The starting design is an antibody Fv set against a tetracycline repressor (TetR) C-terminal domain-containing protein from Pseudonocardiaceae. The structures here are computed, and every effect on binding comes from a prediction model's assessment of the interface, not from measurement.

Target: MKPGSDPVSPELREGIALLAAYLLSSGRRLLEETPGYALYRLLEGARRALELLETAGEATPDLVAVRSQLDGVVFGPPADRDFATLLDNLCAGLVTALTQPDTAAEPAP

Starting design: VH: EVQLQQSGAELVRPGASVKLSCTASGFTLKKYEIHWVKQRPEQGLEWIGRIYAKSNNRRYAPKFQDKATITADTSSNTAYLQLSSLTSEDTAVYYCTRAYRPATGEFDYWGQGTTLTVSS VL: DIQMTQTTSSLSASLGDRVTISCRASQDIMGLLNWYQQKPDGTVKLLIYYAKRLDSGVPSRFSGSGSGTDYSLTISNLEQEDIATYFCQQFLGSPYTFGGGTKLEIK

Modelled complex:
Amino acid sequence: MKPGSDPVSPELREGIALLAAYLLSSGRRLLEETPGYALYRLLEGARRALELLETAGEATPDLVAVRSQLDGVVFGPPADRDFATLLDNLCAGLVTALTQPDTAAEPAP
Amino acid sequence: EVQLQQSGAELVRPGASVKLSCTASGFTLKKYEIHWVKQRPEQGLEWIGRIYAKSNNRRYAPKFQDKATITADTSSNTAYLQLSSLTSEDTAVYYCTRAYRPATGEFDYWGQGTTLTVSS
Amino acid sequence: DIQMTQTTSSLSASLGDRVTISCRASQDIMGLLNWYQQKPDGTVKLLIYYAKRLDSGVPSRFSGSGSGTDYSLTISNLEQEDIATYFCQQFLGSPYTFGGGTKLEIK
């Protein structure tokens, strides 16, 4: 039996399970695909994880910004990109979002 | 404007081979996957395979592994589908199509189709 | 291989009607599904990607829905130009597979 915290909603629990299934199914298919498929499947996986937080009402504005940037990569036009730099920037943005206090409308840091 | 222009109709005998072409205009073929799809009236649409010309990476549906060969010539911006050991089961319309993004199977532009008739 | 089934092969409707075309996958495809329109002249066009996102230039009377194994395409306010065959297609992995198609006719 869980501790005295609020239970995870049925919708969120299902969403997390479907994300795991998406990642496992993608991995299984990628054994037979090119490495380029791996990149886009992982980007979509990250996007779905952040979308789950938004749907649950738990995403901070900084996390929403990272998800919005991922939308642009996954759904936007294919581009000649430095994906190493893009991924480094996305990871840094995510780390920053996760280490900031959950505060609204604060002035500059 | 993005277009895929396919070669004309073919009438061939059983046992022969045929090579169908698909020329891209309005985009650089090597930046995209080109896929081939077979359509018979009773069988619907069947995915044959694809090529990513930048890396010469190819993949085929198991059913077509020994039937089809997909190639590309980036200098002429053209993809090809070669079908071997033709039988009446190969009589169909063949489409080339572009996948807009990798791993999405999102076929946003289709050629006009090439009718292949295999007749003795 | 993932089997895609469209149980309705043909359907007739009147101008202005709302029609729904169903598609079922043999396994959960996690919303990785596209819809295509094939006109009588053979022209094929992407309508919807990721189960519910409209491709650029597609009229808003088209919509997609569903999850898991069950998906549908809905056309509201049916117009003459919507005479076509509609195919679903999964892209969870290769081989990519299509439903058998649903031919829509206007009475």

Numbering is sequential along each chain, without an antibody scheme. The heavy-chain CDR3 lies across the target's Tyr37, Tyr40 and Arg41 and reaches its Val74–Pro78 stretch. The heavy-chain CDR2 faces the target's Glu32–Thr34, while the light chain covers helical surface around the target's Tyr22, Arg48 and Phe75. Each variant is compared with the parent sequence, meaning the best design so far.

The first variant is heavy-chain p.Arg101Asn. This CDR3 arginine hydrogen-bonds to the backbone of target Val74, Phe75 and Gly76 and rests against the Phe75 side chain. Predicted binding is severely impaired, and no reliable pose emerges. Asparagine can donate hydrogen bonds, but it is probably too short to reach the carbonyls at this helix end.

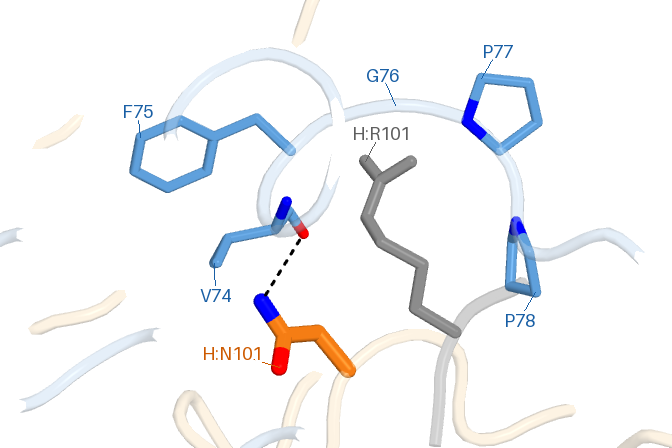
Heavy-chain p.Arg101Asn near target Val74–Pro78, with the old side chain gray, the new one orange and target residues blue. Throughout, dashed lines are the polar contacts of just the one model drawn; the description keeps to bonds found in a majority of the models.

Next, heavy-chain p.Arg101Val + light-chain p.Tyr96Lys changes the same arginine and a CDR3 tyrosine that grazes target Tyr37. By the model's reckoning, this is a weaker binder than the parent sequence. Its placement is uncertain. Valine's side chain cannot hydrogen-bond, which may explain the loss, though the lysine could contribute.

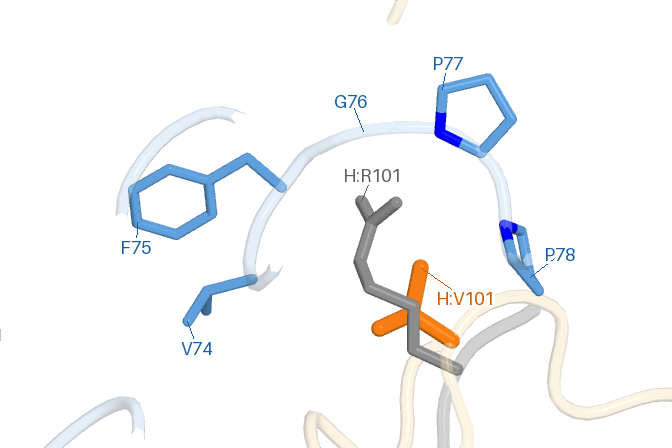
Heavy-chain p.Arg101Val laid onto the earlier pose, near target Val74–Pro78.

Light-chain p.Tyr50Arg + p.Ser94Phe replaces a CDR2 tyrosine lying against target Glu44 and Phe75, and a CDR3 serine at the edge of target Arg29 and Glu33. The computed effect is strongly detrimental, with no dependable pose. Losing the ring beside Phe75 or crowding a polar patch with phenylalanine could each be responsible.

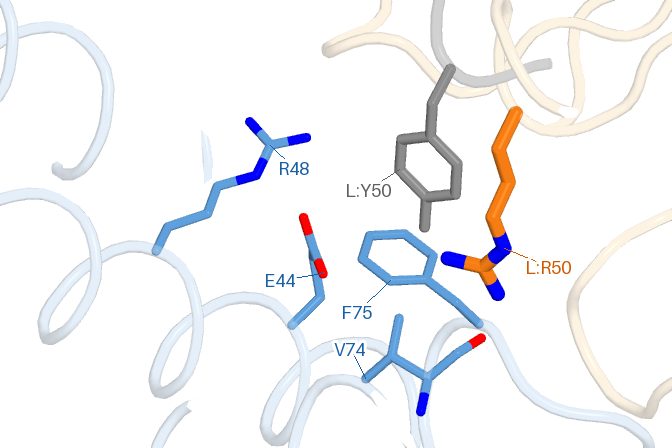
Light-chain p.Tyr50Arg with target Glu44, Arg48, Val74 and Phe75.

In heavy-chain p.Arg59Asn + light-chain p.Gly93Lys, the original arginine leans on target Glu32 and hydrogen-bonds to its backbone, while the glycine skims target Arg29. Modelled binding is impaired, and the complex cannot be placed with confidence. Removing positive charge near a glutamate and adding it near an arginine both seem unhelpful.

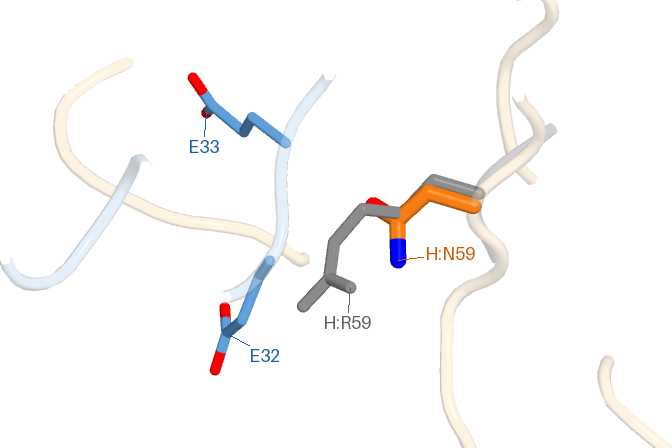
Heavy-chain p.Arg59Asn beside target Glu32 and Glu33.

Heavy-chain p.Tyr52His alters a CDR2 residue with no steady target contact. The model rates the variant a stronger binder, and it becomes the parent sequence. The histidine makes no steady contact either, and heavy-chain Arg59 and Ala103 lose packing against target Glu32 and Arg41, respectively. The contacts do not explain the gain.

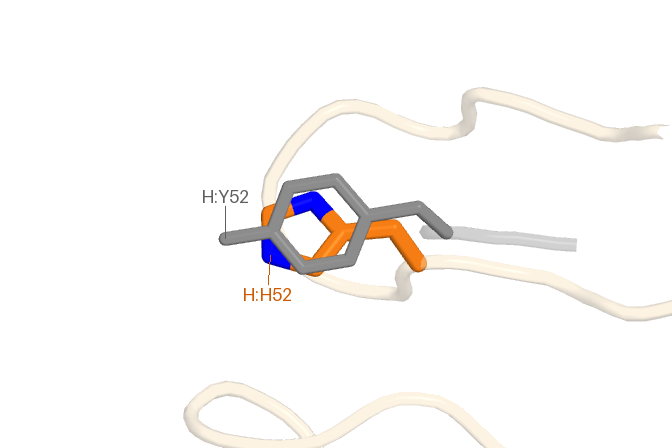
Heavy-chain p.Tyr52His, with no target residue close enough to draw.

Heavy-chain p.Ser55Glu + light-chain p.Ser94Thr changes two serines. The first has no regular partner, and the second now hydrogen-bonds to target Glu33 through both backbone and side chain. The predicted effect is favorable, and both replacements are kept. Thr94 retains those bonds and adds packing against the glutamate, plausibly through its extra methyl group, while Glu55 brushes target Thr34. Heavy-chain Arg50 loses its salt bridge to target Glu33. Neither replacement can be credited alone.

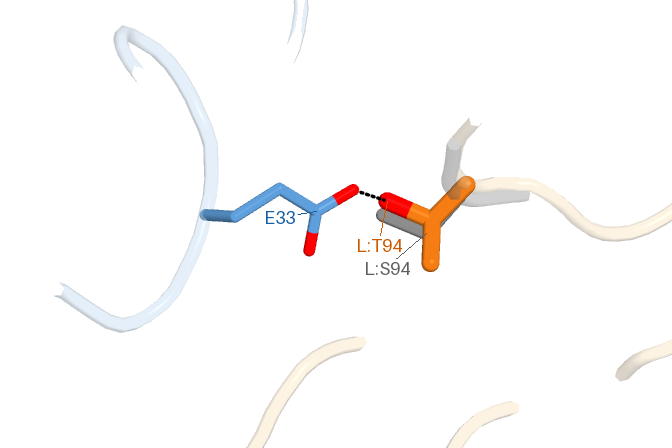
Light-chain p.Ser94Thr beside target Glu33.

Light-chain p.Met30Leu concerns a CDR1 residue that nestles against target Ala21 and Tyr22, its backbone hydrogen-bonded to target Arg48. Predicted binding is impaired. Leucine keeps these contacts, but elsewhere the hydrogen bonds from heavy-chain Arg50 to target Thr34 and from heavy-chain Ala103 to target Arg41 disappear. A small shift of the whole Fv may be the cost.

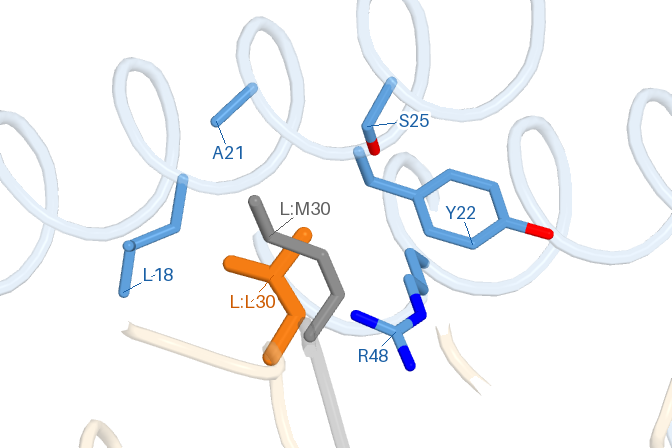
Light-chain p.Met30Leu among target Leu18, Ala21, Tyr22, Ser25 and Arg48.

Heavy-chain p.Ala103Lys + light-chain p.Met30Gln + p.Tyr50Leu changes that methionine, the tyrosine beside target Phe75, and an alanine that touches target Tyr37 and bonds through its backbone to target Arg41. The model makes this a far weaker binder and finds no trustworthy pose. A lysine near Arg41, a polar amide on a hydrophobic patch and a lost aromatic ring are all possible causes.

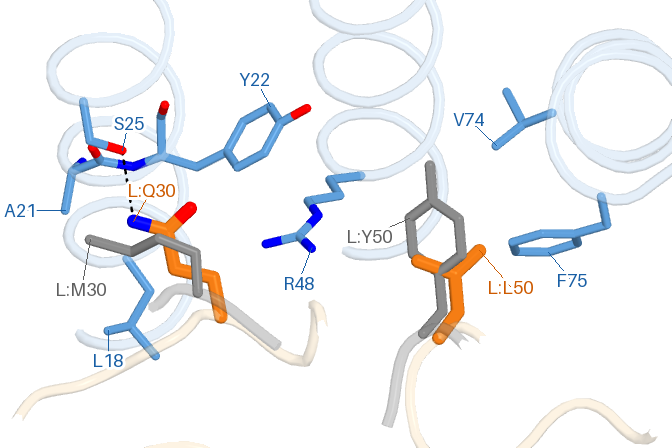
Light-chain p.Met30Gln + p.Tyr50Leu with target Ala21, Tyr22, Arg48, Phe75 and their neighbors.

Light-chain p.Met30Leu + p.Leu32Glu pairs the earlier leucine replacement with a change to a residue resting on target Tyr22. The computed effect is favorable, and both enter the parent sequence. Leu30 keeps the methionine's contacts, and the new glutamate forms salt bridges with target Arg41 and Arg48. Since p.Met30Leu alone loses ground, the gain probably comes from placing an acid beside these arginines.

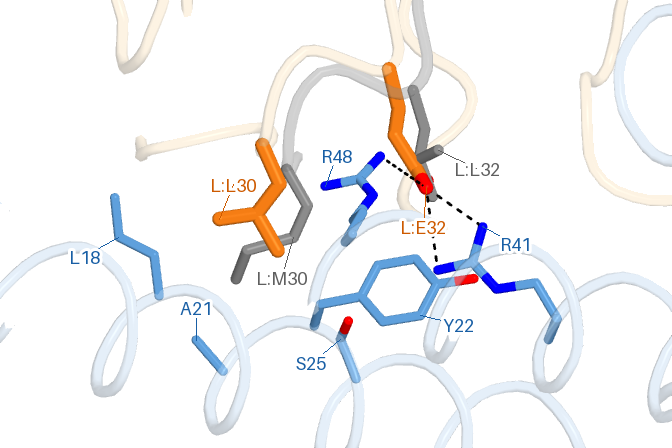
Light-chain p.Met30Leu + p.Leu32Glu with target Tyr22, Arg41, Arg48 and their neighbors.

Heavy-chain p.Asn57Ser + light-chain p.Phe91Tyr replaces an asparagine touching target Thr34 and a phenylalanine whose backbone bonds to target Arg29. Modelled binding is impaired. The shorter serine only grazes Thr34, and the tyrosine holds no steady contact, so either could account for the decline.

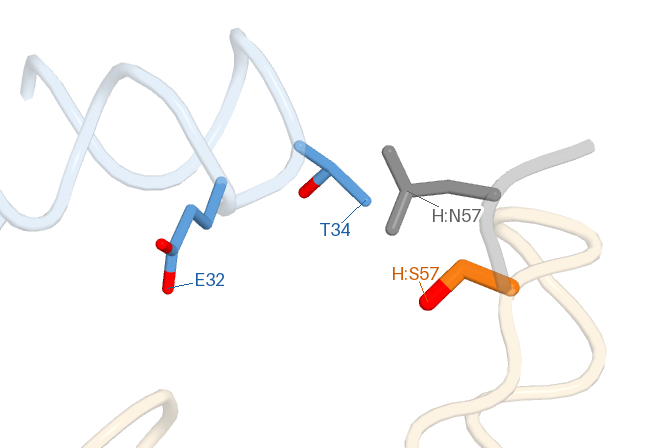
Heavy-chain p.Asn57Ser near target Glu32 and Thr34.

Heavy-chain p.Tyr32Phe + p.Asn57Ser + p.Phe107Leu combines the same asparagine replacement with changes to two aromatic residues lacking steady target contacts. By the model's reckoning, it binds about as well as the parent sequence, which stays. Ser57 lightly touches target Glu33, Thr34 and Pro35, and the other two remain unengaged. This hints that the serine is tolerated and that p.Phe91Tyr causes the previous loss, although compensation is possible.

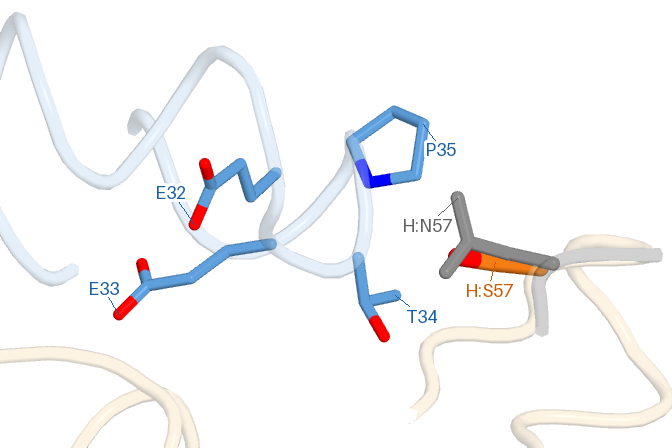
Heavy-chain p.Asn57Ser near target Glu32–Pro35.

Heavy-chain p.Thr28Asp + p.Tyr32Phe + p.Gly105Ser changes three loop residues, none in steady contact with the target. The predicted effect is favorable, and all three are carried forward. The new residues also stay clear, but heavy-chain Glu33 regains its hydrogen bond and packing with target Tyr37 and no longer sits near the like-charged target Glu33. An indirect adjustment of the loops seems likely, with no single replacement shown to drive it.

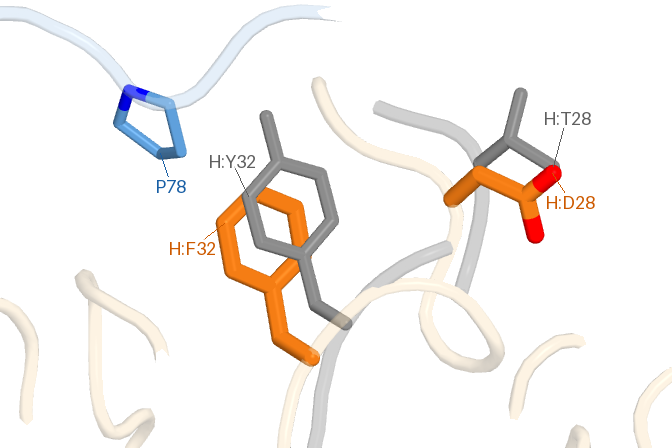
Heavy-chain p.Thr28Asp + p.Tyr32Phe with target Pro78.

Light-chain p.Leu30Val shortens a side chain that now spans target Leu18, Ala21 and Tyr22. Predicted binding is greatly impaired. Valine keeps the backbone bond to target Arg48 but, of that patch, reaches only Ala21. It appears too short to cover the hydrophobic surface.

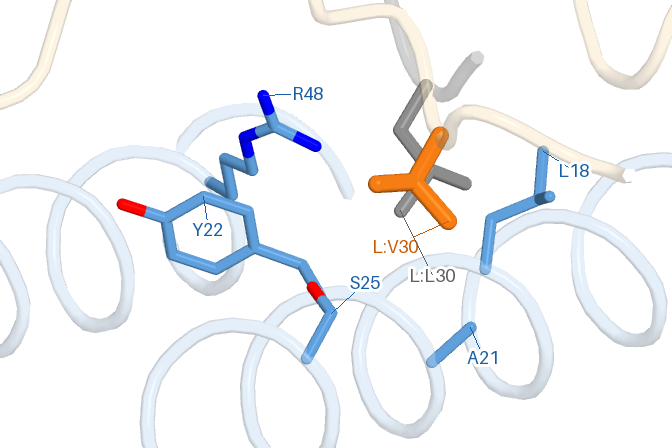
Light-chain p.Leu30Val among target Leu18, Ala21, Tyr22, Ser25 and Arg48.

Heavy-chain p.Arg59Pro + light-chain p.Leu30Ile changes that leucine and the arginine resting on target Glu32. The model rates it a much weaker binder. Proline still touches Glu32, and isoleucine meets target Leu18, Tyr22 and Arg48 but misses Ala21. Like valine, isoleucine branches close to the backbone and may fit poorly, though the proline could also distort its own strand.

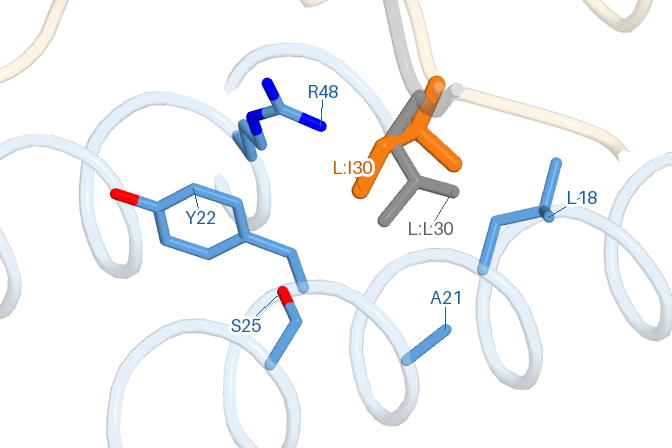
Light-chain p.Leu30Ile among target Leu18, Ala21, Tyr22, Ser25 and Arg48.

Heavy-chain p.Arg101Tyr + light-chain p.Gly93Val replaces the arginine bonded to the target's Val74–Gly76 backbone and the glycine near target Arg29. The computed effect is strongly detrimental. Tyr101 lies against target Gly36 instead, and Val93 finds no steady partner. The Fv seems to shift without its arginine anchor, although the valine may share the blame.

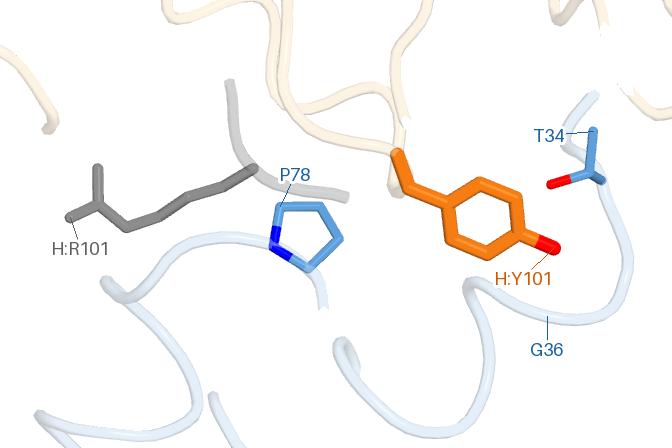
Heavy-chain p.Arg101Tyr, with the old binder laid onto the new pose, near target Thr34, Gly36 and Pro78.

Heavy-chain p.Arg50Trp replaces a CDR2 arginine that now hydrogen-bonds to the backbone of target Glu32. Predicted binding is roughly preserved, and the parent sequence stays. Tryptophan only brushes that glutamate, and heavy-chain His52 loses a contact it has acquired with target Tyr37. Meanwhile, light-chain Glu32 regains its salt bridge to target Arg41, perhaps offsetting these losses.

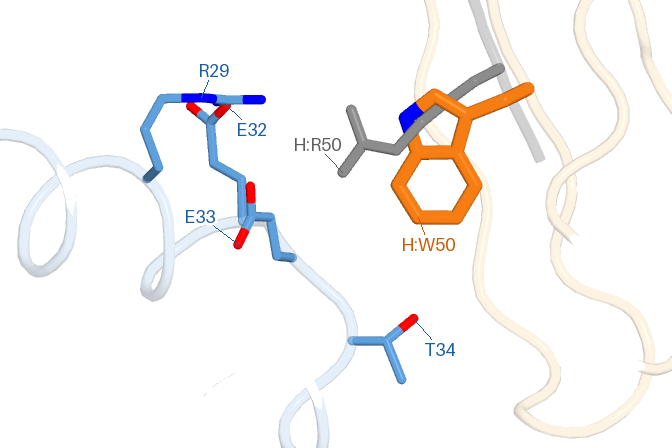
Heavy-chain p.Arg50Trp near target Arg29 and Glu32–Thr34.

The best design overall carries heavy-chain p.Thr28Asp + p.Tyr32Phe + p.Tyr52His + p.Ser55Glu + p.Gly105Ser and light-chain p.Met30Leu + p.Leu32Glu + p.Ser94Thr. It is predicted to bind far better than the starting design, with a confidently modelled interface.

Final design: VH: EVQLQQSGAELVRPGASVKLSCTASGFDLKKFEIHWVKQRPEQGLEWIGRIHAKENNRRYAPKFQDKATITADTSSNTAYLQLSSLTSEDTAVYYCTRAYRPATSEFDYWGQGTTLTVSS VL: DIQMTQTTSSLSASLGDRVTISCRASQDILGELNWYQQKPDGTVKLLIYYAKRLDSGVPSRFSGSGSGTDYSLTISNLEQEDIATYFCQQFLGTPYTFGGGTKLEIK

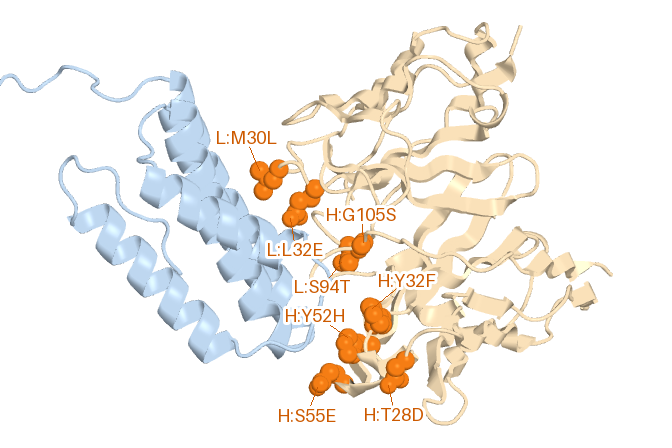
The final complex, with the target pale blue, the binder pale orange and side chains that differ from the start as orange spheres.

Against this target, the predictions favor arginine at heavy-chain 101 to engage the target's Val74–Gly76 backbone, and leucine or methionine at light-chain 30 to cover the hydrophobic patch around target Ala21 and Tyr22. They also favor glutamate at light-chain 32, facing target Arg48. With less certainty, they support tyrosine at light-chain 50 against target Phe75, a small residue at heavy-chain 103 beside target Tyr37 and Arg41, and threonine at light-chain 94, which ends up hydrogen-bonded to target Arg29. Heavy-chain 50 and perhaps 57 are more forgiving.

The predictions argue most clearly against giving up heavy-chain Arg101 or shortening light-chain 30 to valine. On evidence from combined replacements only, they also discourage lysine near the target's arginines, larger residues at light-chain 93 and the loss of heavy-chain Arg59.